The target was a phage tail assembly protein from Mycobacteroides, possibly a single domain of it, and the binder was a 66-residue minibinder.

Target sequence: MSNTFNLSDMVADADQKYAPVAIDLGGGDVVILRNVLRIKPGPRKEALSLIKQIQSLTESTDEGAEMSEEDLDAVNELQEKILYLAADKPELLNNAVGGDPMIIMEIFNRWMESTQAGEASSSES

Starting binder sequence: MKKYRPLLERLQREAREALAGVTGPGADEAHEIAEMFVLLAYLRANYGDLERQFYDYYYLGRPPNR

Computed backbone of the complex, before any changes:
């Protein structure tokens, strides 16, 4: 009886708590990058596998050394794939970015930053 | 990159402690999500070093050190 829940309010509440990153592509096009908690389980598991590969590549580099060009290319490709798993419109994002490695890196960082901000807010409550 | 290994190890330990005693349905998902947060925090911490290497390689054409 009083245990009835409004699904729309619950979804809106989750979206506020785990806010996505909105990428404005210009011309009225926007791509949404989902928070990790909002990515569906299948794609999320794949994203974790790719994140683990990035971590492995960064850990294999000796202290003070820089990553090889092959490893930098691999990291950039992994970042791109993760973004497509998080995106609501991966083809639109792909077309806009055009494979630019620095843009991919920056978007990936913004996405990681958003995940950190959401976690901190949740903890304080 | 390896200068952030102590951070990674601390975050991994904290995640293990937070999930201690979590069992039953959903425990695997909780570990998966926690692992994602830990690794993303680690990668976020070393973003500046990685960005510098990308810029040197892709825009300046400078090969990575050894």
């Amino acid at each position: 009886m009083s245990n009835t829940f409004n699904l729309s309010d619950m979804v809106a509440d989750a979206d506020q708590k785990y806010a996505p990153v909105a990428i404005d592509l210009g011309g009225g096009d926007v791509v949404i990058l989902r928070n990790v908690l909002r990515i569906k389980p299948g794609p999320r598991k794949e994203a974790l596998s790719l994140i683990k590969q990035i971590q492995s590549l960064t850990e294999s580099t000796d202290e003070g050394a820089e990553m090889s060009e092959e490893d930098l290319d691999a990291v950039n490709e992994l970042q791109e794939k993760i973004l497509y798993l998080a995106a609501d419109k991966p083809e639109l994002l792909n077309n806009a970015v055009g494979g630019d490695p620095m843009i991919i890196m920056e978007i990936f960082n913004r996405w990681m930053e958003s995940t950190q901000a959401g976690e901190a807010s949740s903890s304080e409550s | 990159m390896k200068k952030y290994r102590p951070l990674l190890e601390r975050l991994q330990r904290e995640a293990r402690e937070a999930l201690a005693g979590v069992t039953g349905p959903g425990a695997d998902e909780a570990h998966e999500i926690a692992e994602m947060f830990v690794l993303l925090a680690y990668l976020r911490a070393n973003y500046g070093d990685l960005e510098r290497q990308f810029y040197d390689y892709y825009y300046l054409g400078r090969p990575p050190n050894r």

The site was mostly helical. It combined nonpolar target residues such as L48, I51, L72, M105 and M112 with basic ones (R44, K45, K52) and acidic ones (E59, E66, E106, E113). The binder met it mainly through its second helix. All structures and binding effects described here were computed, and however reasonable they appear, none was measured. Each variant was built from and compared with the reference, the best design up to that point. Substitutions always refer to the binder.

## Variant 1: L8->M and Q53->P

The predicted effect of L8->M with Q53->P was negative. In the first helix, M8 lay against target Q55 as the leucine had. In the second, P53 still touched target L72 but lost the glutamine's contact with E66 and its hydrogen bond to the M67 backbone. Proline also tends to disrupt helices, making it the likelier cause, although it was not tested alone.

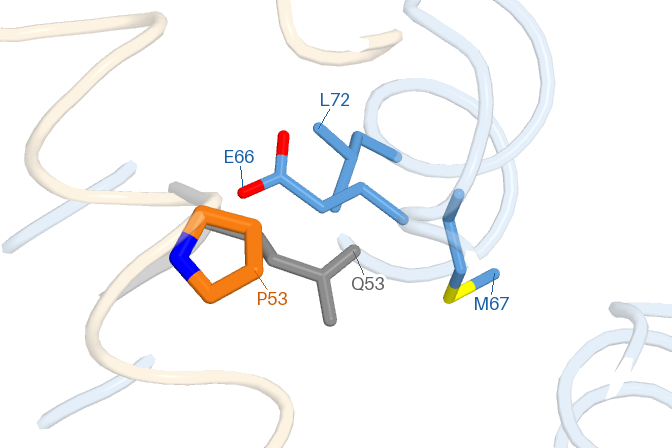
Q53->P near target E66, M67 and L72, with the old side chain in gray, the new one in orange and target residues in blue. Dashes in these pictures mark polar contacts in a single prediction; only those that persist from model to model count as bonds in the text.

## Variant 2: M1->F and Y47->D

Together, M1->F and Y47->D were strongly disfavored by the calculation, which found no reliable binding pose. The terminal M1 had only grazed target T58, whereas Y47, in the second helix, had rested on target M105 and N109. A short carboxylate near target E106 and E113 might be repelled, but without a dependable structure this remained conjecture.

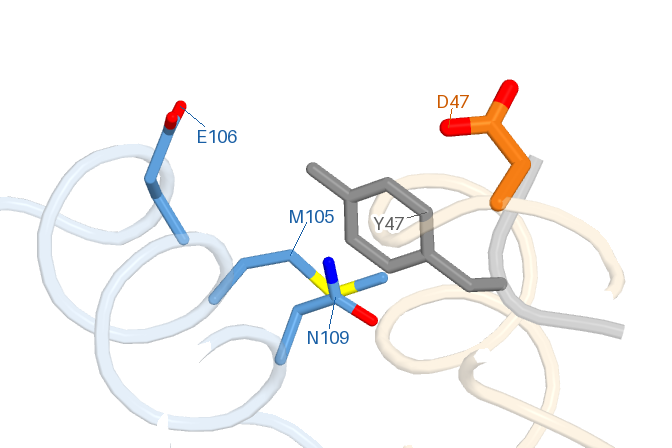
Y47->D, laid onto the earlier design's pose, with target M105, E106 and N109.

## Variant 3: L39->Y and A41->H

L39->Y with A41->H was predicted to be neutral. Both lay in the second helix. Y39 met the same target residues as the leucine (I51, K52 and Q55), while position 41 exchanged a marginal contact with target Q116 for one with A120. The larger side chains found no substantial new partner, and the reference was retained.

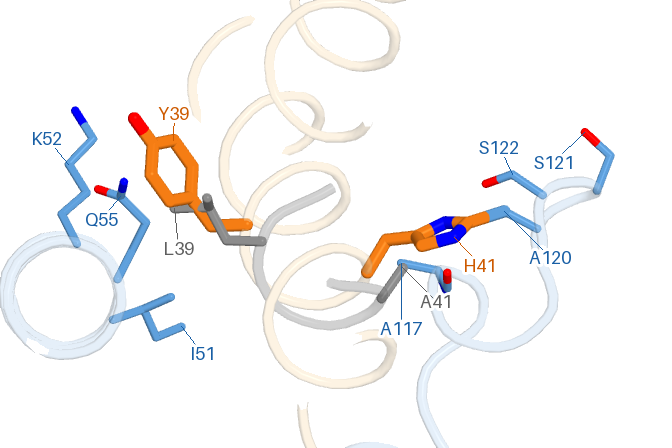
L39->Y and A41->H, with target I51, K52, Q55 and A120 among the residues drawn.

## Variant 4: E29->Y and Y47->T

The variant carrying E29->Y and Y47->T scored about level with the reference and was not adopted. Y29, early in the second helix, still lay against target R44 but could not form the glutamate's salt bridge. T47 kept target N109 and lost M105. Elsewhere, binder Y42 gained a hydrogen bond to target T58, so gains and losses may have offset each other.

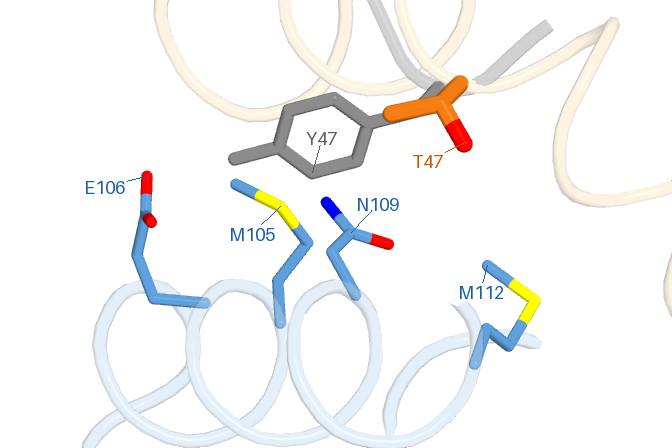
Y47->T beside target M105, E106, N109 and M112.

## Variant 5: Q53->D

Q53->D had no appreciable predicted effect, and the reference stayed. Aspartate preserved the contacts with target E66 and L72 and the hydrogen bond to the M67 backbone. Position 53 thus tolerated a shorter, acidic residue, consistent with proline having been a poor fit in variant 1.

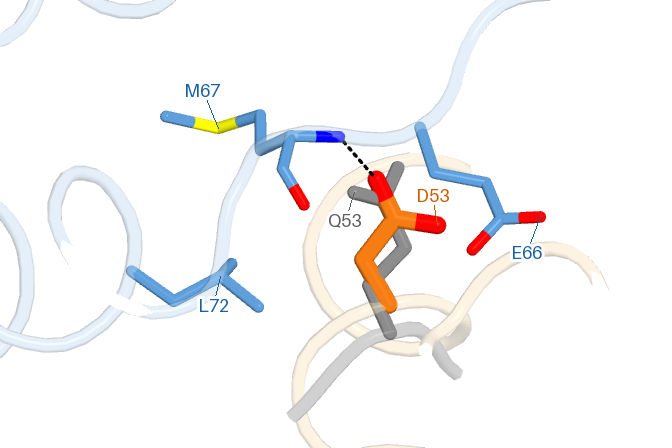
Q53->D with target E66, M67 and L72.

## Variant 6: M1->P and F37->Q

With M1->P and F37->Q, the modelled interface improved, and this variant became the reference. P1 settled against target T58, which methionine had only brushed. In the second helix, Q37 gave up the phenylalanine's contacts with target V36, L37 and T115 and lay at the margin of Q116 and E119. Binder E32 gained a salt bridge to target K45 while leaving L48. The nonpolar contacts of F37 appeared dispensable, but neither substitution could be credited alone.

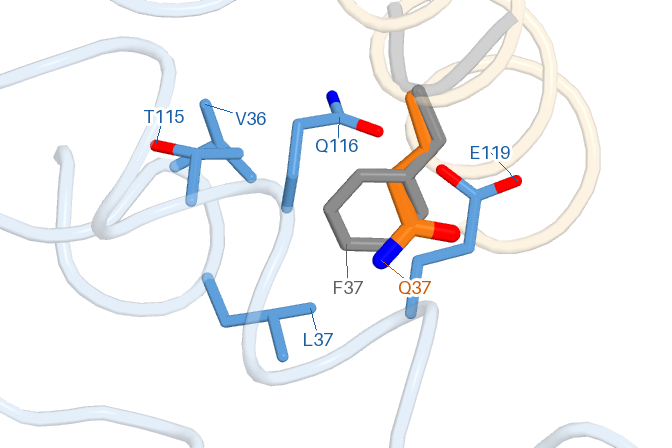
F37->Q among target V36, L37, T115, Q116 and E119.

## Variant 7: Y42->G and R52->Q

Y42->G combined with R52->Q scored far below the reference. Binder Y42 had lain against target Q55 and E59, and binder R52 had formed a salt bridge with target E66. Neither replacement kept a stable contact. Glycine may also have destabilized the second helix, and the pairing left the share of each loss unresolved.

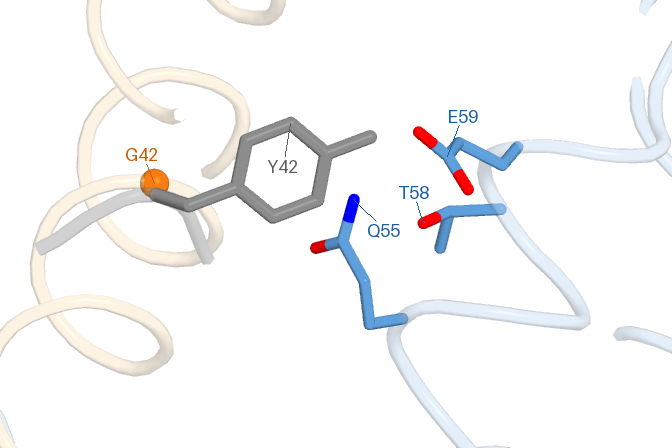
Y42->G opposite target Q55, T58 and E59.

## Variant 8: L43->Q

L43->Q was predicted to be beneficial and was carried forward. Midway along the second helix, glutamine kept the leucine's contact with target I54 and added hydrogen bonds to Q55 and T58. Binder Y47 also gained a hydrogen bond to target E106, and binder E32 returned to target L48. The amide probably suited this mixed surface because it could pair with polar groups that leucine could not engage.

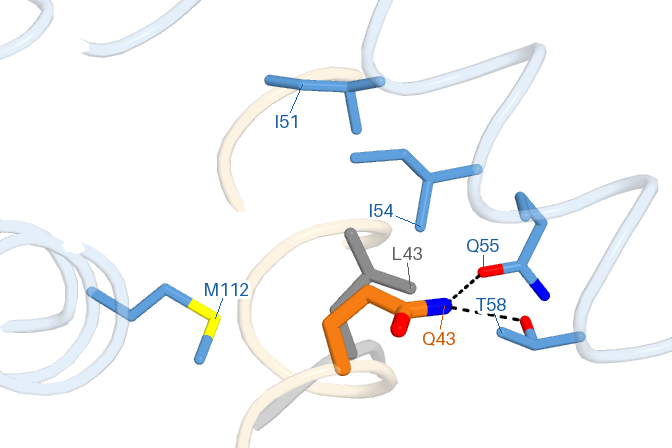
L43->Q with target I51, I54, Q55, T58 and M112.

## Variant 9: E29->D and Y42->W

The modelled interface deteriorated with E29->D and Y42->W. D29 retained the salt bridge to target R44, and W42 extended the tyrosine's contact with target Q55 to T58 and E59. However, neighboring binder Q43 lost its hydrogen bonds to target Q55 and T58 and bonded to the I51 backbone instead. The bulky indole may have displaced it.

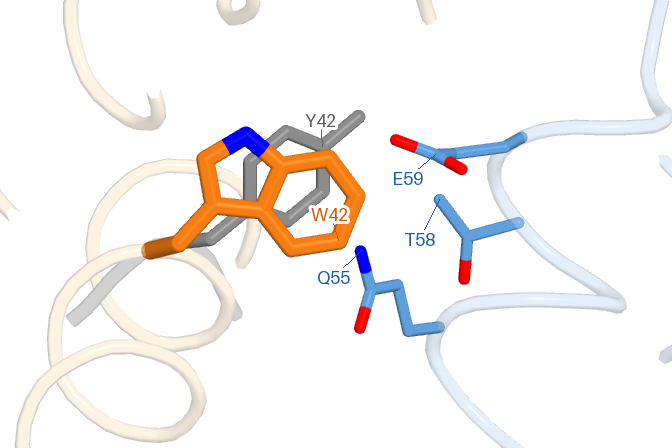
Y42->W against target Q55, T58 and E59.

## Variant 10: E51->K

E51->K was neutral in the calculation and was not kept. Late in the second helix, lysine maintained the contact with target M105 and replaced a like-charge approach to E106 with a salt bridge. That gain may have been offset elsewhere, since binder E32 left target L48 and binder Q43 traded its hydrogen bond to target T58 for one to the I51 backbone.

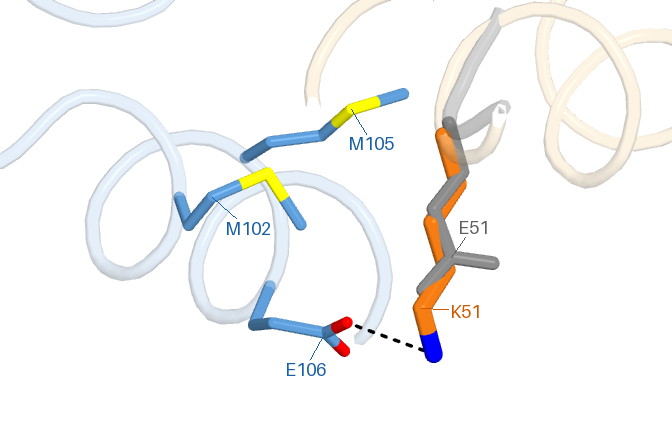
E51->K near target M102, M105 and E106.

## Variant 11: E32->Q and E51->T

For E32->Q with E51->T, the predicted effect was strongly negative. Q32, in the second helix, still touched target K45 and L48, but the salt bridge to target R44 became a hydrogen bond. T51 left target M105 and bonded to N109, while binder Y47 lost target M105 and E106. Removing a negative charge from a basic patch was a plausible cause, though the disturbance around M105 could also have contributed.

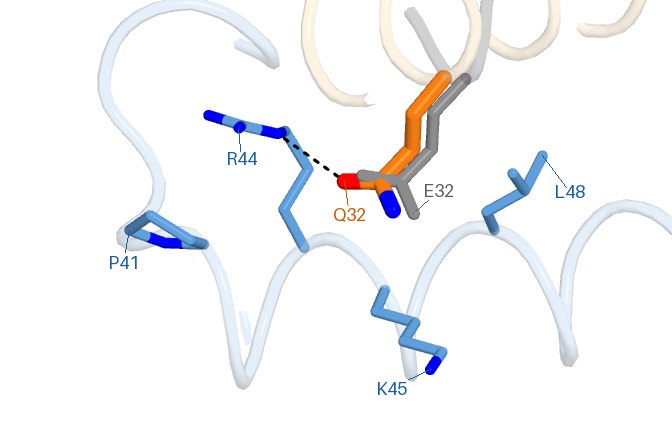
E32->Q with target P41, R44, K45 and L48.

## Variant 12: K3->E and E32->A

K3->E with E32->A was predicted to be highly deleterious. In the N-terminal loop, K3 had made a backbone hydrogen bond to target E63, whereas E3 held no lasting contact. A32 lost target R44 and K45 and scarcely reached L48. Both variants that removed the charge at position 32 therefore fared very poorly, suggesting that it mattered, although each carried a second substitution.

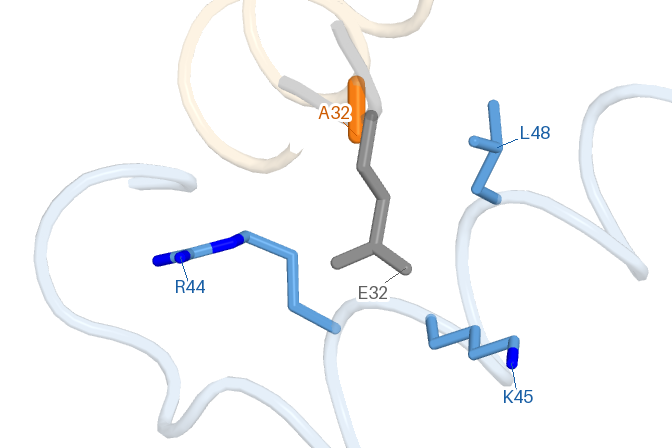
E32->A facing target R44, K45 and L48.

## Variant 13: Y42->W

On its own, Y42->W scored far below the reference. Tryptophan added target T58 to the existing contact with Q55, and binder Q43 again switched from target T58 to the I51 backbone. The same switch had occurred in the neutral variant 10, so it could hardly explain the whole penalty. The indole seemed poorly suited here, but the contacts did not show why it had cost less alongside E29->D.

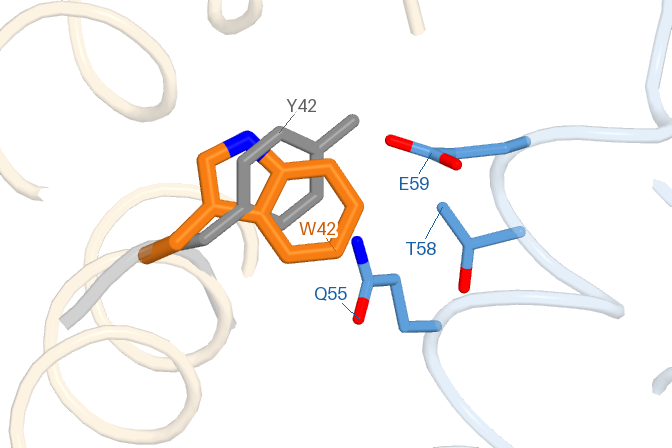
Y42->W as a single substitution, with target Q55, T58 and E59.

## Variant 14: L39->F

The calculation disfavored L39->F. Phenylalanine touched target I51, K52 and Q55 just as leucine had, and binder E35 gained contact with target K52, so the contacts did not account for the result. Tyrosine had been tolerated here in variant 3, with a second substitution and an earlier reference, which argued against ring size as the sole explanation.

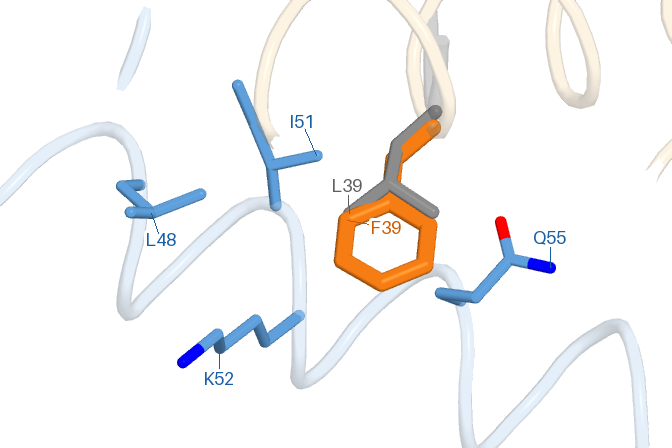
L39->F with target L48, I51, K52 and Q55.

## Variant 15: Q37->Y and Y47->K

Q37->Y with Y47->K scored above the reference and replaced it. Y37 rested on target T115, where the glutamine had made a backbone hydrogen bond to Q116. K47 kept target N109, gave up M105 and E106, and reached M112 while forming a salt bridge with E113. Binder R44 gained hydrogen bonds to target T115 and the M112 backbone. A long, positive side chain plausibly suited this acidic stretch, in keeping with the aspartate result in variant 2, but its contribution was not isolated.

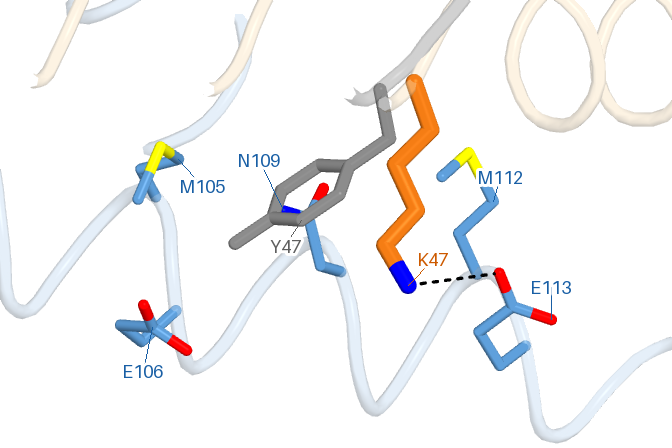
Y47->K with target M105, E106, N109, M112 and E113.

## Variant 16: E29->T

The predicted effect of E29->T was negative. Glutamate had both lain against target R44 and formed a salt bridge with it, whereas the short threonine hardly reached it. Tyrosine, which kept the side-chain contact without the charge, had been tolerated in the paired variant 4. Reach may therefore have mattered here as well as charge.

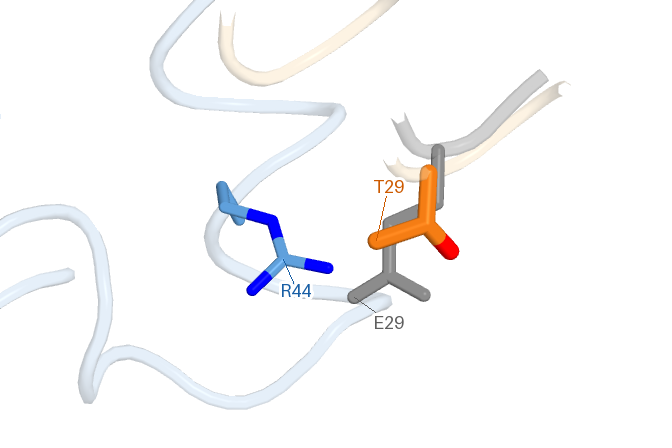
E29->T beside target R44.

## Final design

The best design overall was variant 15, which differed from the start by M1->P, F37->Y, L43->Q and Y47->K. It scored far above the starting design, and its interface was predicted with confidence.

Final binder sequence: PKKYRPLLERLQREAREALAGVTGPGADEAHEIAEMYVLLAYQRANKGDLERQFYDYYYLGRPPNR

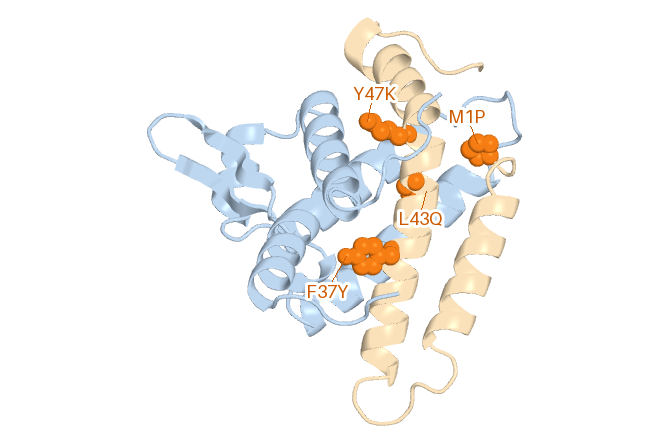
The final complex, with the target in pale blue, the binder in pale orange and the side chains that differ from the start as orange spheres.

## What the predictions favored

The second helix carried most of the modelled interface. At its start, the predictions favored glutamates at binder positions 29 and 32, facing target R44 and K45. In the middle, they favored leucine at 39, tyrosine at 42 and a polar glutamine at 43, against the target stretch from I51 to E59. Lysine at 47, opposite target E113, was favored together with tyrosine at 37, and proline at 1 likewise entered as part of a pair.

Several binder residues supplied further contacts but were never varied. I33, M36 and L40 covered a largely nonpolar patch including target V36, L37, L48 and I51. Binder F54, Y55, Y57 and Y58 formed an aromatic group against the region around target L72 and M102.

The calculations argued most directly against tryptophan at 42, phenylalanine at 39 and threonine at 29. Paired substitutions also cautioned against removing the charge at 32, placing aspartate at 47, and introducing glycine at 42 or proline at 53 within the helix. Overall, the predictions favored side chains that matched the local polarity and charge of the target, while extra bulk or a new salt bridge did not by itself ensure a gain.